# Designing a minibinder against a restriction-modification specificity protein

The surface this binder covers is a helical stretch near the target's C-terminus, where hydrophobic side chains lie among lysines and acidic residues. The target is a type I restriction modification DNA specificity domain-containing protein from Eubacteriales, possibly just one domain of it.

Target sequence: MIRKLKEIAEIRFCLAQRVISNQKYKVLTPIKLLENNVIDGFVYDDRIRANDDTKVCNGDIIVKRISPAFVNYIDKIENNIYASGNLIIISAISVEPKYLAYILNNEIPKITQSLSGAKIPAIGRSDLEEIQIPILPIEKQRAIGDLWQKSIEVYKLKRRLDELELVKTKNLLSKAINGGK

Starting minibinder, 93 residues: DNEELAEVILARLERLMFFFYVLELFADDDDDDDDDDDDESEEIRKFLKERFEDIKELYDEVKDNKEDMTYEEIERFQKEVSPFVDELQEFLS

All structures and outcomes here are model predictions, untested at the bench. Each step mutates the best binder so far, called the parent.

## Along the binder's first helix

Problem: Binder loop residue D29 forms a salt bridge with target K140. Is D29S bad news for binding?

Solution: No, predicted binding is about the same. S29 makes no steady target contact, so the bridge seems dispensable. The parent stays.

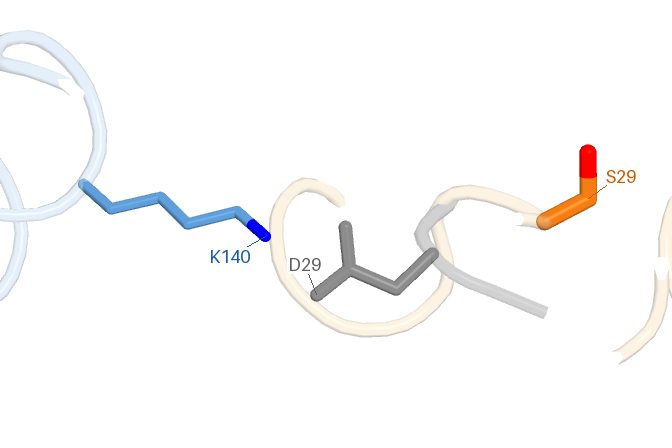
D29S beside target K140, with the old side chain gray, the new one orange and target residues blue. The close-ups each come from a single predicted structure, whose polar contacts are dashed; a bond that most other predictions lack is treated as absent in the text.

Problem: Binder R15 rests against target K150, S151 and V154, and binder F19 against target L147. Where does R15S+F19Y stand relative to the parent?

Solution: Far behind in predicted binding, with no reliable pose. Serine may leave a gap, or tyrosine's hydroxyl may sit poorly against leucine. The parent stays.

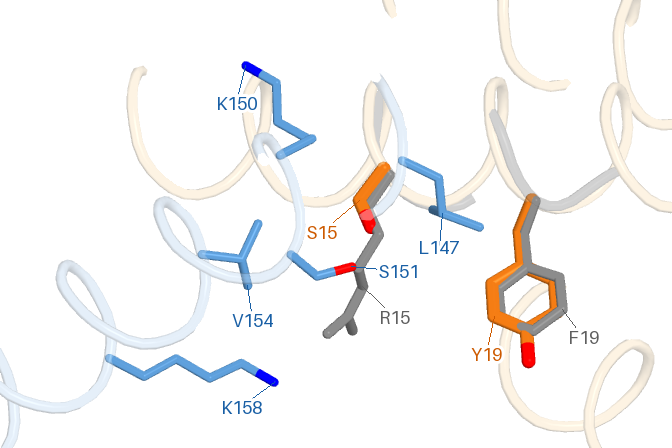
R15S+F19Y with target L147, K150, S151, V154 and K158.

Problem: Binder E14 packs and pairs its charge with target K150, while binder L25 leans on target K140. E14A+L25P would impair recognition: true?

Solution: True, predicted recognition suffers badly, and the pair is discarded. The model cannot place the binder with confidence. Alanine cannot form the salt bridge and proline tends to break helices, so either could be responsible.

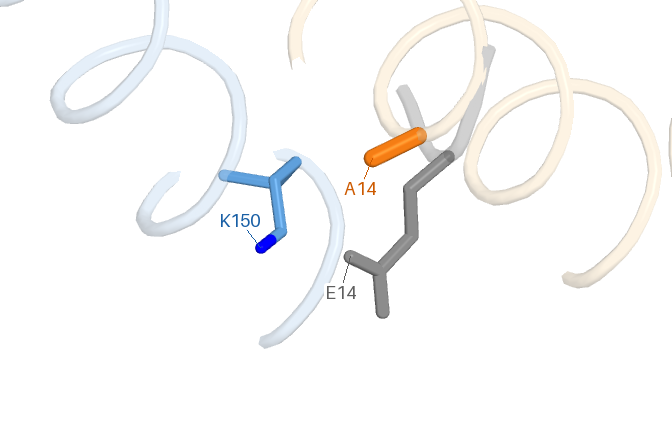
E14A near target K150, with the variant laid onto the parent's pose.

Problem: Besides R15 at target K150, S151 and V154, the binder sets F18 against D146, L147 and K150, Y21 against A143, and F26 against K140 and I144. Does R15L+F18Y+Y21W+F26Q improve, impair or maintain binding?

Solution: It likely impairs it severely, and the parent stays. No dependable pose emerges. Two rings grow and another gives way to a polar side chain, which may spoil the fit.

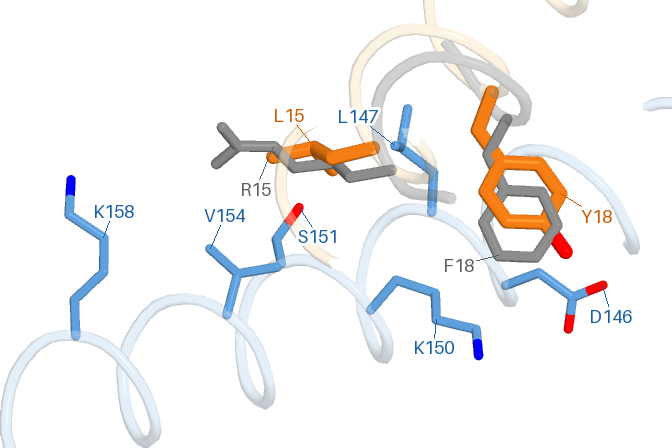
R15L and F18Y with target D146, L147, K150, S151, V154 and K158.

Problem: Binder R12 touches the like-charged target K158, R15 covers K150, S151 and V154, V22 meets A143 and L147, and L25 meets K140. If we introduce R12E+R15Y+V22A+L25Y, does binding go down?

Solution: Yes, predicted binding drops sharply and the pose becomes uncertain. Any relief of repulsion at position 12 may be outweighed by altered packing elsewhere. None of the four is kept.

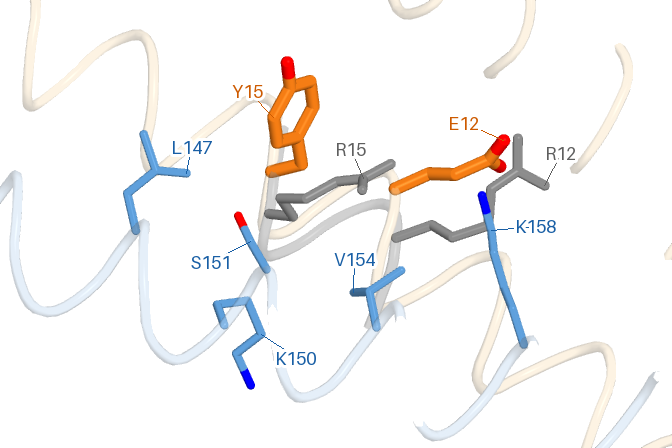
R12E and R15Y, laid onto the parent's pose, with target L147, K150, S151, V154 and K158.

## Around target K150

Problem: Binder F18 lies across target D146, L147 and K150. Is F18K bad news for binding?

Solution: Yes, predicted binding suffers greatly, so the parent stays. No convincing pose remains. Although lysine might pair with D146, it probably costs hydrophobic cover on L147 and brings positive charge close to K150.

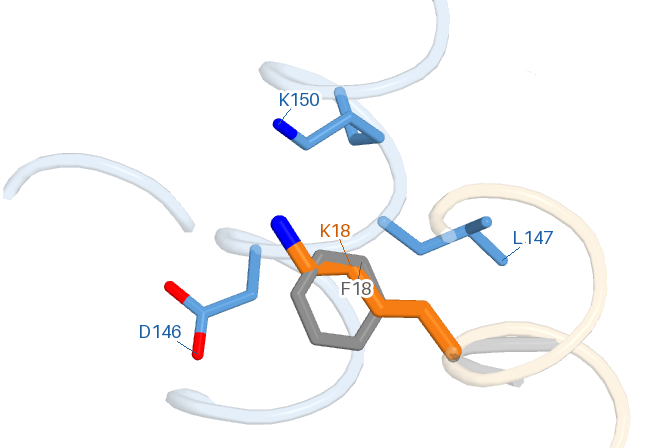
F18K, laid onto the parent's pose, with target D146, L147 and K150.

Problem: Binder E14 makes its salt bridge with target K150. Where does E14W stand against the parent?

Solution: Behind it in predicted binding, and it is dropped. The placement is again unreliable. A bulky, neutral ring cannot replace the charge pairing, which suggests that this bridge matters.

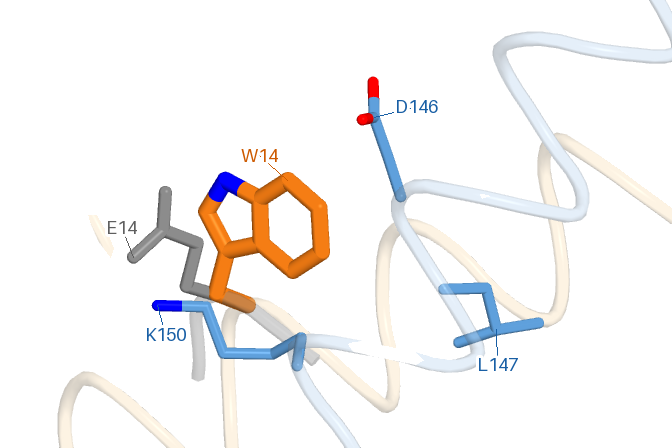
E14W with target D146, L147 and K150.

## From target L161 to K140, and the binder's scaffold

Problem: Binder V8 touches only target L161. V8Y would impair recognition: true?

Solution: Not true; predicted recognition improves, and V8Y becomes the parent. Y8 reaches target L157, K158 and L161, plausibly because its ring spans both leucines and the lysine's hydrocarbon stem. Binder R12 also no longer has its like-charge encounter with K158.

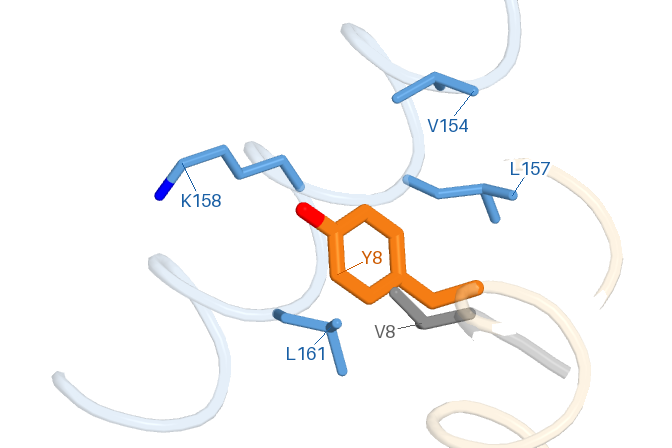
V8Y with target V154, L157, K158 and L161.

Problem: In this parent, binder R15 hydrogen-bonds to target S151 and touches S151 and V154, while F26 covers K140 and I144. Does R15E+F26M improve, impair or maintain binding?

Solution: It likely maintains it, and the parent stays. E15 keeps those contacts and adds target K150. M26 holds only K140, but binder V22 picks up I144, while binder L5 loses L161. Gains and losses may cancel.

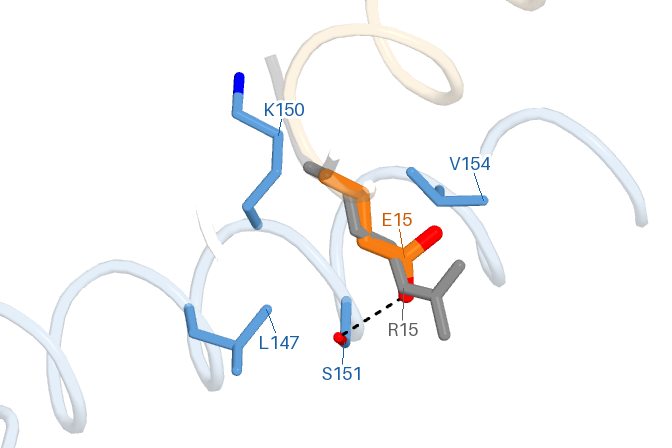
R15E with target L147, K150, S151 and V154.

Problem: Binder Q89, in the third helix, has no steady target contact. If we introduce Q89D, does binding go down?

Solution: No, predicted binding holds steady. D89 makes no lasting contact either, which probably explains why. The parent stays.

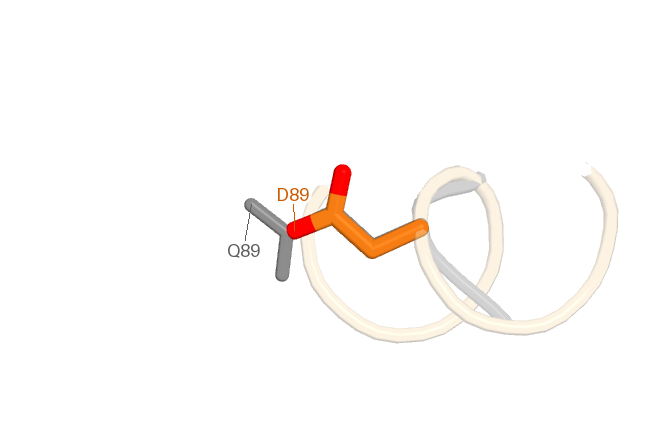
Q89D, with no target residue close enough to draw.

Problem: Binder E4 and E14 form salt bridges with target R160 and K150, R15 contacts S151 and V154, and F26 covers K140 and I144. Is E4D+E14P+R15I+F26Y bad news for binding?

Solution: Yes, predicted binding falls steeply, and the set is discarded. No trustworthy pose is found. A mid-helix proline that also removes the K150 bridge is a natural suspect, though it is not tested alone.

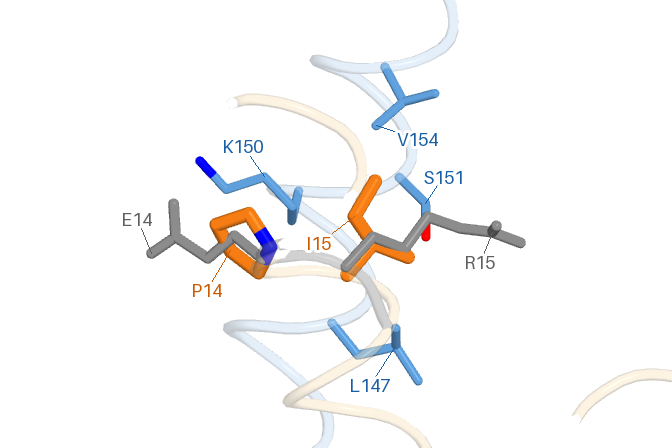
E14P and R15I, laid onto the parent's pose, with target L147, K150, S151 and V154.

Problem: Binder F19 sits on target L147, and F26 on K140 and I144. Where does F19D+F26L stand relative to the parent?

Solution: Far behind in predicted binding, with no settled pose, so the parent stays. Placing aspartate against leucine is probably costly, although the smaller side chain at position 26 may contribute.

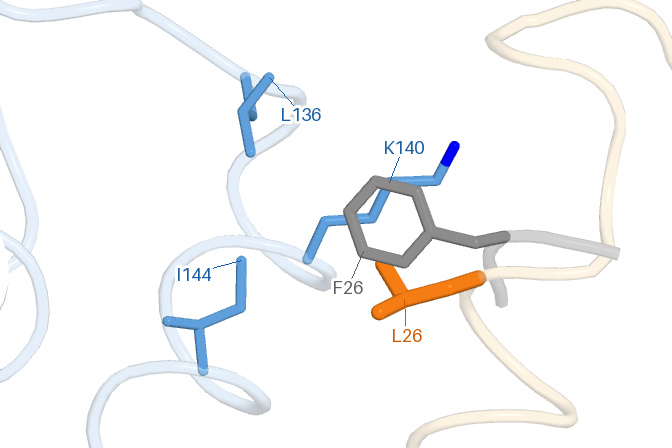
F26L with target L136, K140 and I144.

Problem: Binder Y8 covers target L157, K158 and L161, E14 pairs with K150, R15 contacts S151 and V154, and F19 touches L147. Y8R+E14Y+R15A+F19N would impair recognition: true?

Solution: True, predicted recognition is far weaker, and the set is dropped. The binder takes a different pose in which none of the four new residues steadily touches the target. Too many anchors probably vanish together.

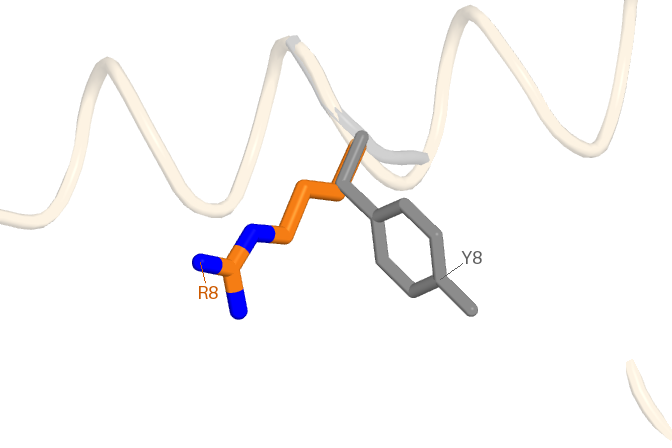
Y8R, with the old binder laid onto the new pose and no target residue close enough to draw.

Problem: Binder L5 touches target L161, R15 contacts S151 and V154, F18 covers D146, L147 and K150, and D28 has no steady partner. Does L5K+R15E+F18L+D28R improve, impair or maintain binding?

Solution: It likely improves it, and all four enter the parent. R28 forms a salt bridge with target E139, E15 adds K150 while keeping the S151 hydrogen bond, and L18 retains the phenylalanine's partners. K5 only grazes L161, and binder E7 now touches L157. Better charge matching may help, but no single mutation can take the credit.

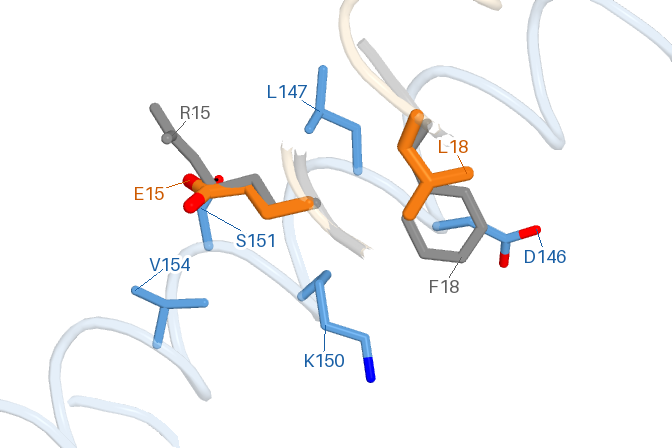
R15E and F18L with target D146, L147, K150, S151 and V154.

Problem: Binder D38, in the second helix, and M69, in a loop, have no steady target contacts. If we introduce D38A+M69A, does binding go down?

Solution: No, predicted binding goes up, and this becomes the parent. Neither alanine steadily touches the target. Binder K5 settles onto L161, while E7 stops packing against L157 and D29 against K140. These shifts do not clearly explain the gain.

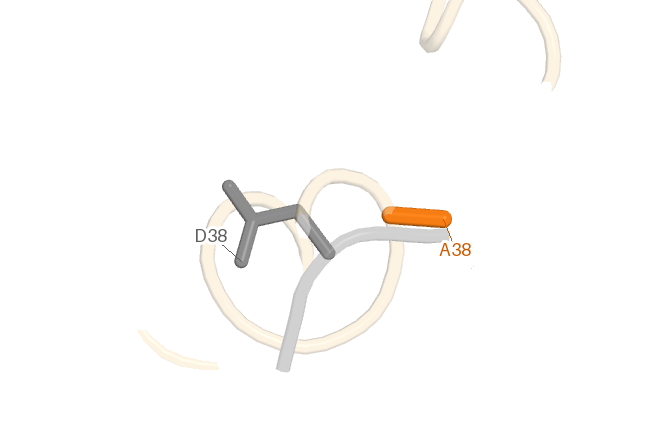
D38A, with no target residue close enough to draw.

Problem: Binder A11 just brushes target K150, E153, V154 and L157. Is A11K bad news for binding?

Solution: Yes, predicted binding suffers heavily, so the parent stays. The model finds no reliable pose. A long, charged side chain probably cannot fit where alanine lies so close to the target helix.

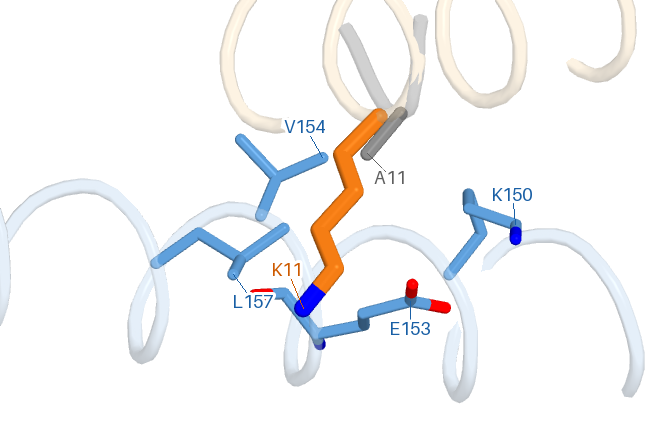
A11K, laid onto the parent's pose, with target K150, E153, V154 and L157.

## The whole interface

The best design carries L5K+V8Y+R15E+F18L+D28R+D38A+M69A. It is predicted to bind far better than the start, with a confidently modelled interface.

Final sequence: DNEEKAEYILARLEELMLFFYVLELFARDDDDDDDDDADESEEIRKFLKERFEDIKELYDEVKDNKEDATYEEIERFQKEVSPFVDELQEFLS

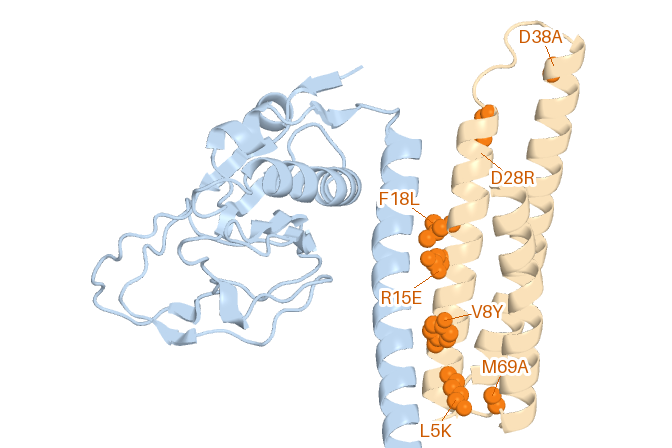
The final complex, with the target pale blue, the binder pale orange and side chains that differ from the start as orange spheres.

The predictions favor a binder helix with a hydrophobic middle and matched charges around it. Position 8 benefits from an aromatic ring over target L157, K158 and L161, and position 18 suits leucine or phenylalanine against L147. Binder F19, Y21, V22, L25 and F26 extend the packing across L147, A143, I144 and K140, though none is tested alone.

Among polar contacts, the models favor keeping binder E14 opposite target K150. Position 15 accepts glutamate or arginine, both long enough to hydrogen-bond with S151 and touch V154. Binder E4 pairs with R160, and R28 and Y21 both engage E139, while the bridge from D29 to K140 appears optional.

The predictions argue for keeping position 11 small and against lysine at 18 or tryptophan at 14. Less certainly, since these come only in combinations, they also disfavor polar replacements for F19 and prolines in the binding helix.